Changing a minibinder against a DksA C4-type domain-containing protein

The target is a DksA C4-type domain-containing protein from Actinomycetota, possibly a single domain of it.

Target sequence: MDDPFDHIRARFSRLYEPYISIGKGWYPLLLELDAELTTIDPDLRYAQIKEKWGELRVYTTSDIDVVRAAIHRAEAKSRITCESCGAAGSMCKRGSWYRTLCESCAAESNYVPHQAR

Starting binder: QEPIAQQFIDIAEDDPEEGLRFLKTVQPPAGLDEDAREQLAIIMAFARRKGFGEEARQIVRKRFL

All structures and binding changes here are computed predictions, not laboratory measurements.

The first mutant is E13Q. In the binder's first helix, E13 forms salt bridges with K50, K52 and R57 on the target's strands and hydrogen bonds to target Y59. Predicted affinity falls sharply, and the starting binder remains the working design. The mutant has no reliable modelled position on the target. Glutamine keeps the size but not the charge, so this basic patch probably needs an acid.

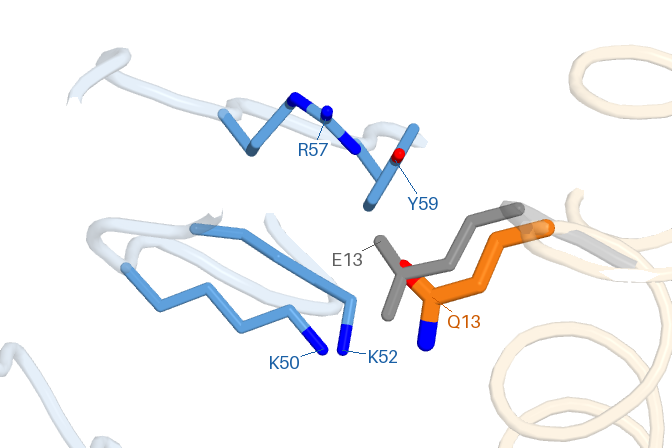
E13Q beside target K50, K52, R57 and Y59, with the old side chain gray, the new one orange and the target's residues blue. Throughout, dashed lines are the polar contacts of just the one model drawn; the text follows the consensus of the predictions, so the two can differ.

Q6I/A41Y changes both contacting helices. Q6, in the first, hydrogen bonds to target Q48 and the Y16 backbone, while A41, in the third, only grazes target T61. The pair is expected to reduce affinity and is dropped. I6 rests against target Y16, A47 and Q48 without those hydrogen bonds, Y41 adds little, and binder R49 loses its salt bridge to target E75. The lost polar contacts may be responsible.

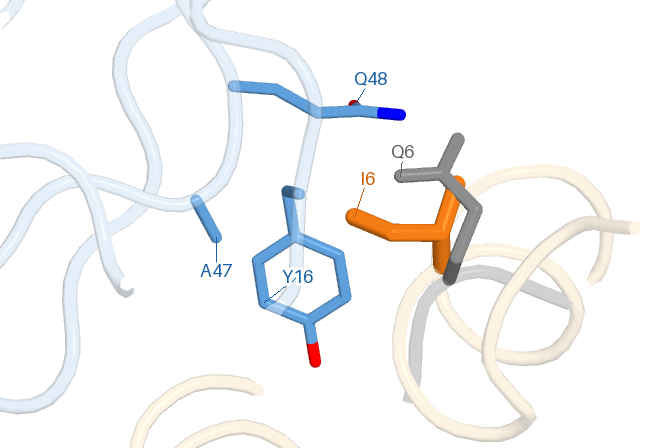
Q6I with target Y16, A47 and Q48.

Next comes A5S/R48L. A5, in the first helix, scarcely reaches target Y16, and R48, in the third, forms a salt bridge with target D63. The modelled interaction gets stronger, making this the working design. S5 hydrogen bonds to Y16, L48 lies against D63, and binder E38 gains a salt bridge to target R45. The new bonds may outweigh the lost one, though neither change can be credited alone.

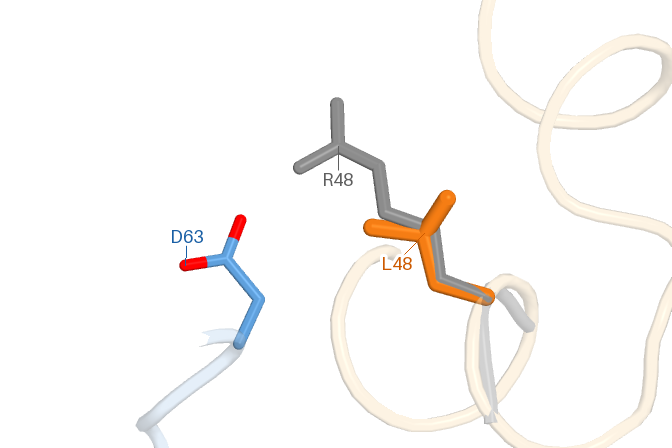
R48L with target D63.

In I9V/E38Y, the first change replaces a side chain resting on target Y59. The second replaces a third-helix acid that hydrogen bonds to target S13, pairs with R45 and touches L15 and T61. This mutant is predicted to bind far more weakly and is discarded. No dependable complex emerges, so reduced packing, lost charge and added bulk all remain possible causes.

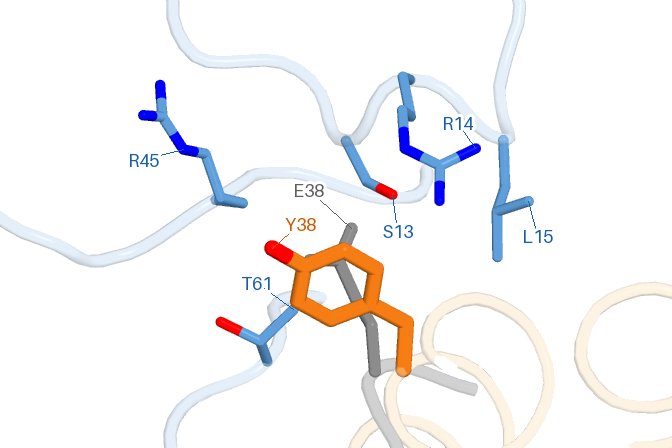
E38Y with target S13, R14, L15, R45 and T61.

D14E/F46W enlarges D14, a first-helix salt-bridge partner of target K52, and F46, a third-helix neighbor of target Y59. Predicted affinity drops steeply, and the working design stands. Both new residues keep those contacts, but binder D10 loses its hydrogen bond to target Q48, and E13 its salt bridge to K52. The extra bulk may unsettle nearby contacts.

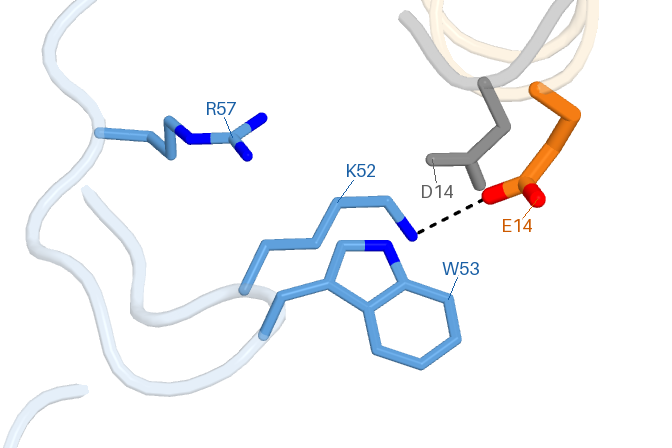
D14E with target K52, W53 and R57.

E38M changes only the acid that bonds to target S13 and R45. It is predicted to be strongly deleterious and is not kept. Methionine still touches target L15 and T61 but makes neither polar bond, suggesting that packing is not enough here.

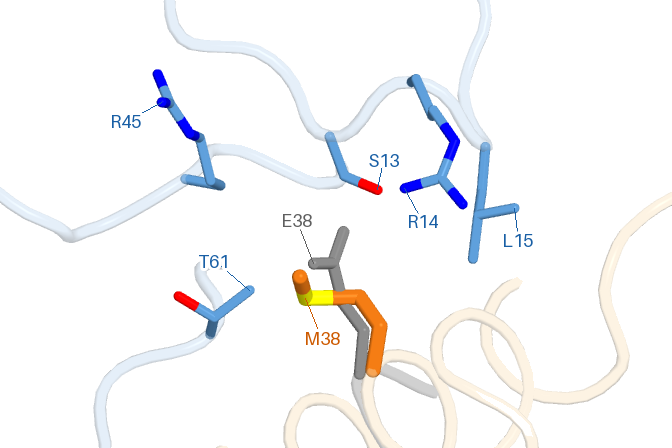
E38M with target S13, R14, L15, R45 and T61.

E13K reverses the charge facing target K50, K52 and R57. The modelled interaction gets much weaker, so E13 stays. The binder again cannot be placed with confidence, plausibly because lysine replaces attraction with repulsion.

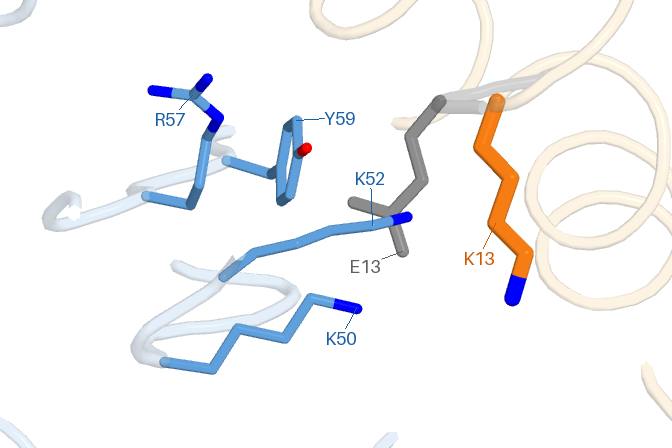
E13K with target K50, K52, R57 and Y59.

D35V alters a third-helix residue that pairs with R14 and touches L15 in a target loop. The change is expected to reduce affinity greatly and is set aside. Valine keeps the L15 contact but loses the salt bridge, which is probably the more valuable interaction.

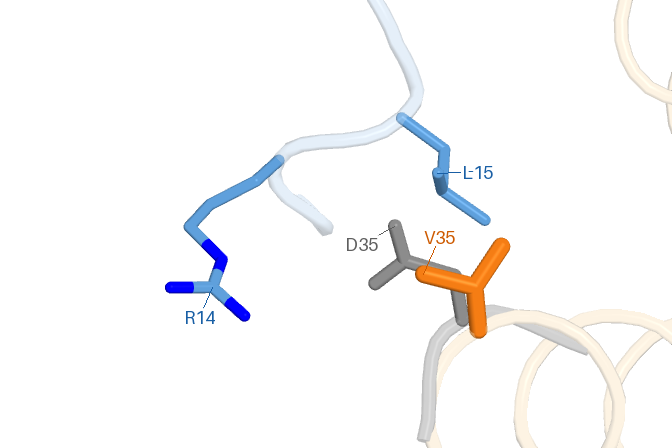
D35V with target R14 and L15.

P3G removes a proline that lies against target L15 from the loop before the binder's first helix. Predicted affinity rises, and G3 joins the working design. Glycine makes no lasting contact with the target, so contacts do not explain the gain. A more flexible backbone might let the helix settle better.

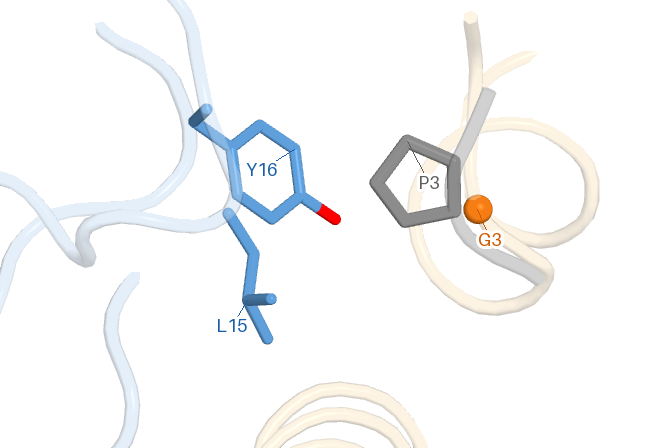
P3G with target L15 and Y16.

E34A shortens a third-helix residue that only brushes target R14. It is predicted to be neutral, and E34 is retained. Alanine has no stable target contact, suggesting that this acid matters less than neighboring D35.

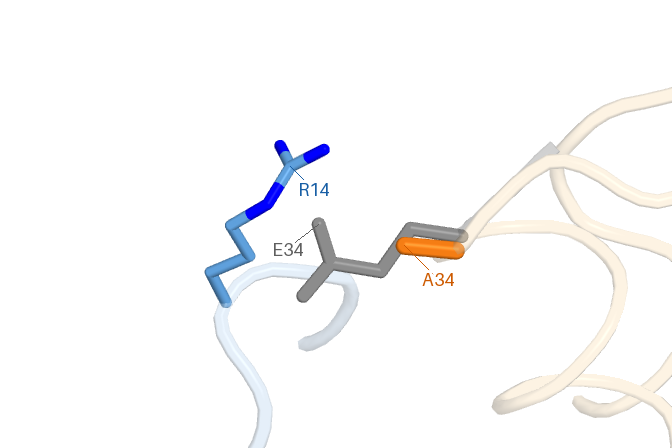
E34A with target R14.

Q6L replaces the glutamine that sits against target Y16 and makes a backbone hydrogen bond with it. The mutant is predicted to bind much more weakly and is dropped. Leucine preserves both contacts, while binder D10 loses its hydrogen bond to target Q48. That hardly accounts for so large an effect, but together with the I6 mutant it hints at a preference for a polar side chain.

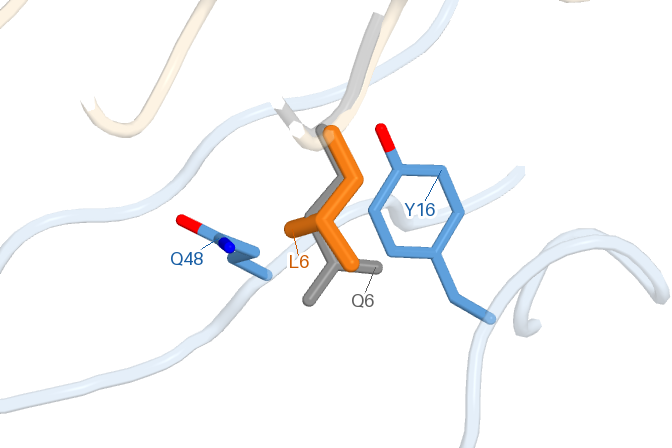
Q6L with target Y16 and Q48.

E38Q neutralizes the acid that, in the current working design, hydrogen bonds to target S13 and touches L15 and T61. The modelled interaction gets weaker, so glutamate stays. Glutamine keeps these contacts, leaving the charge near target R45 as a likely explanation. The retained hydrogen bond may be why the loss is milder than with methionine.

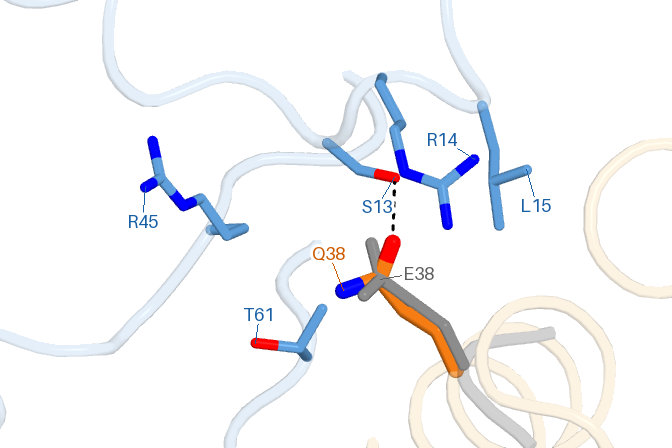
E38Q with target S13, R14, L15, R45 and T61.

I9H/I42Y puts rings in place of I9, which rests on target Y59, and third-helix I42, which nestles among target Y16, A47 and T61. Predicted affinity falls a long way, and neither change is carried forward. H9 hydrogen bonds to target Q48, and Y42 also reaches Y59 and T60. However, binder Q6 loses its backbone bond to Y16, E38 leaves T61, and Q39 leaves L15. The rings may wedge the surfaces apart.

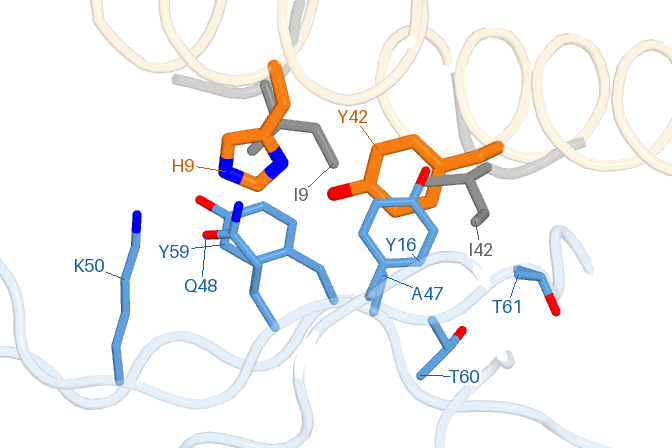
I9H/I42Y with target Y16, A47, Q48, K50, Y59, T60 and T61.

R49Q changes a third-helix arginine that hydrogen bonds to the target's V58 backbone, touches Y59 and R68, and pairs with E75. It is expected to enhance affinity and enters the working design. Glutamine keeps the V58 bond and fits along the target helix, touching R68 and I71 and hydrogen bonding to E75 and, through backbone, H72. Binder K50 gains a hydrogen bond to target Y59, although the D10 bond to target Q48 and the A45 contact with target D63 disappear. A shorter, neutral side chain probably sits more comfortably beside R68.

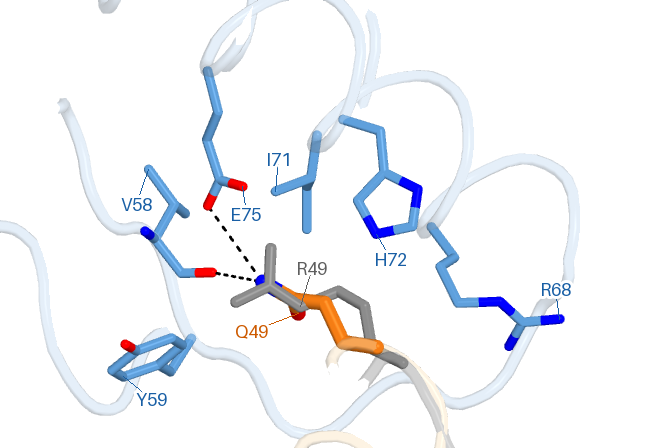
R49Q with target V58, Y59, R68, I71, H72 and E75.

E13W/Q39I replaces the acid at the target's basic patch and a third-helix glutamine lying against target L15. The combination is predicted to be highly deleterious and is discarded. W13 spreads over target K50, K52, R57 and Y59 without salt bridges, I39 hardly reaches L15, and binder I9 and K50 lose contact with Y59. Charge loss would fit the other position 13 mutants, though Q39I may contribute.

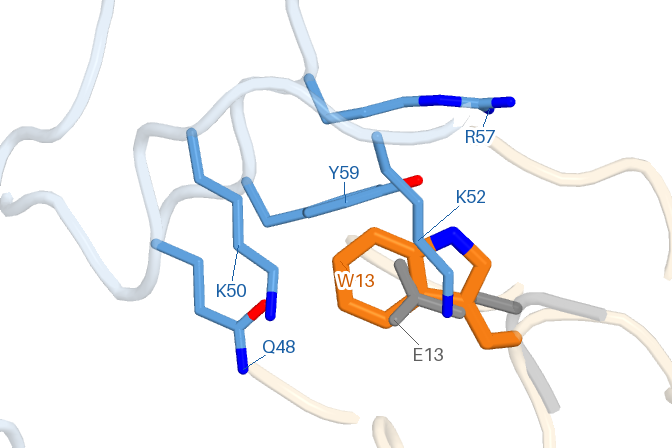
E13W with target Q48, K50, K52, R57 and Y59.

D14W replaces an aspartate that pairs with target K52 and hydrogen bonds to target W53. Predicted affinity is essentially unchanged, so D14 stays. The tryptophan lies against W53, perhaps offsetting the lost D14 bonds and the loss of binder E13's salt bridges to target K52 and R57.

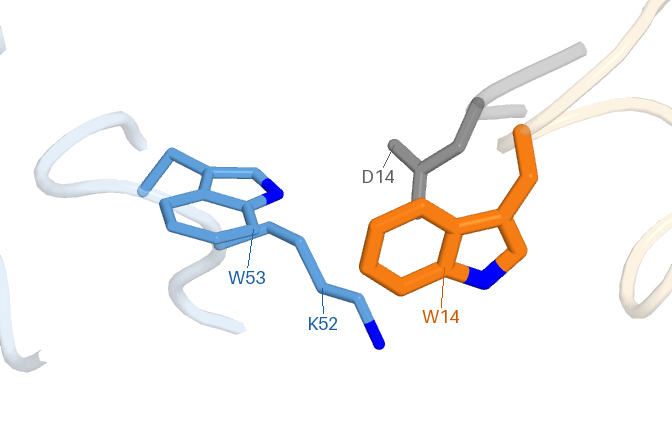
D14W with target K52 and W53.

The best design overall carries P3G/A5S/R48L/R49Q. It is predicted to bind far more tightly than the starting binder, with a confidently modelled interface.

Final binder: QEGISQQFIDIAEDDPEEGLRFLKTVQPPAGLDEDAREQLAIIMAFALQKGFGEEARQIVRKRFL

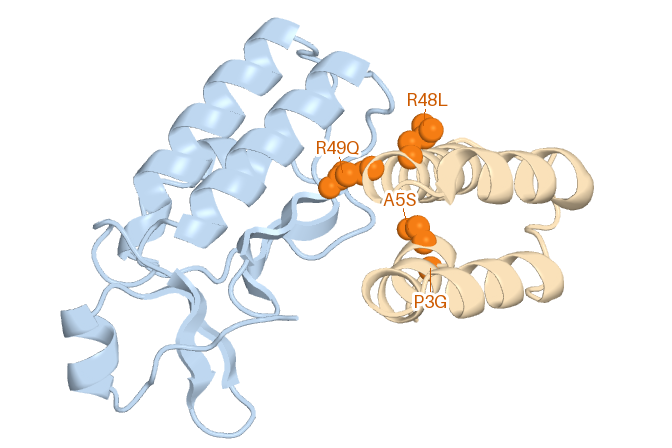
The final complex, with the target pale blue, the binder pale orange and the side chains that differ from the start as orange spheres.

Against this target, the predictions favor acids facing its basic residues: binder E13 at target K50, K52 and R57, D35 at R14, and E38 near S13 and R45. They also favor glutamine at binder position 6, beside target Y16 and Q48, and at 49, between the target's strand and helix. Glycine suits position 3, while S5 and L48 are supported only as a pair. Positions 14 and 34 appear more forgiving.

Binder I9, I42 and F46 supply the nonpolar contacts around target Y16, A47, Y59 and T61, and look best left at their present size, although they were changed only in paired mutants. The predictions argue against removing or reversing the key negative charges, putting an aliphatic side chain at position 6, and adding bulk merely to touch more of the target.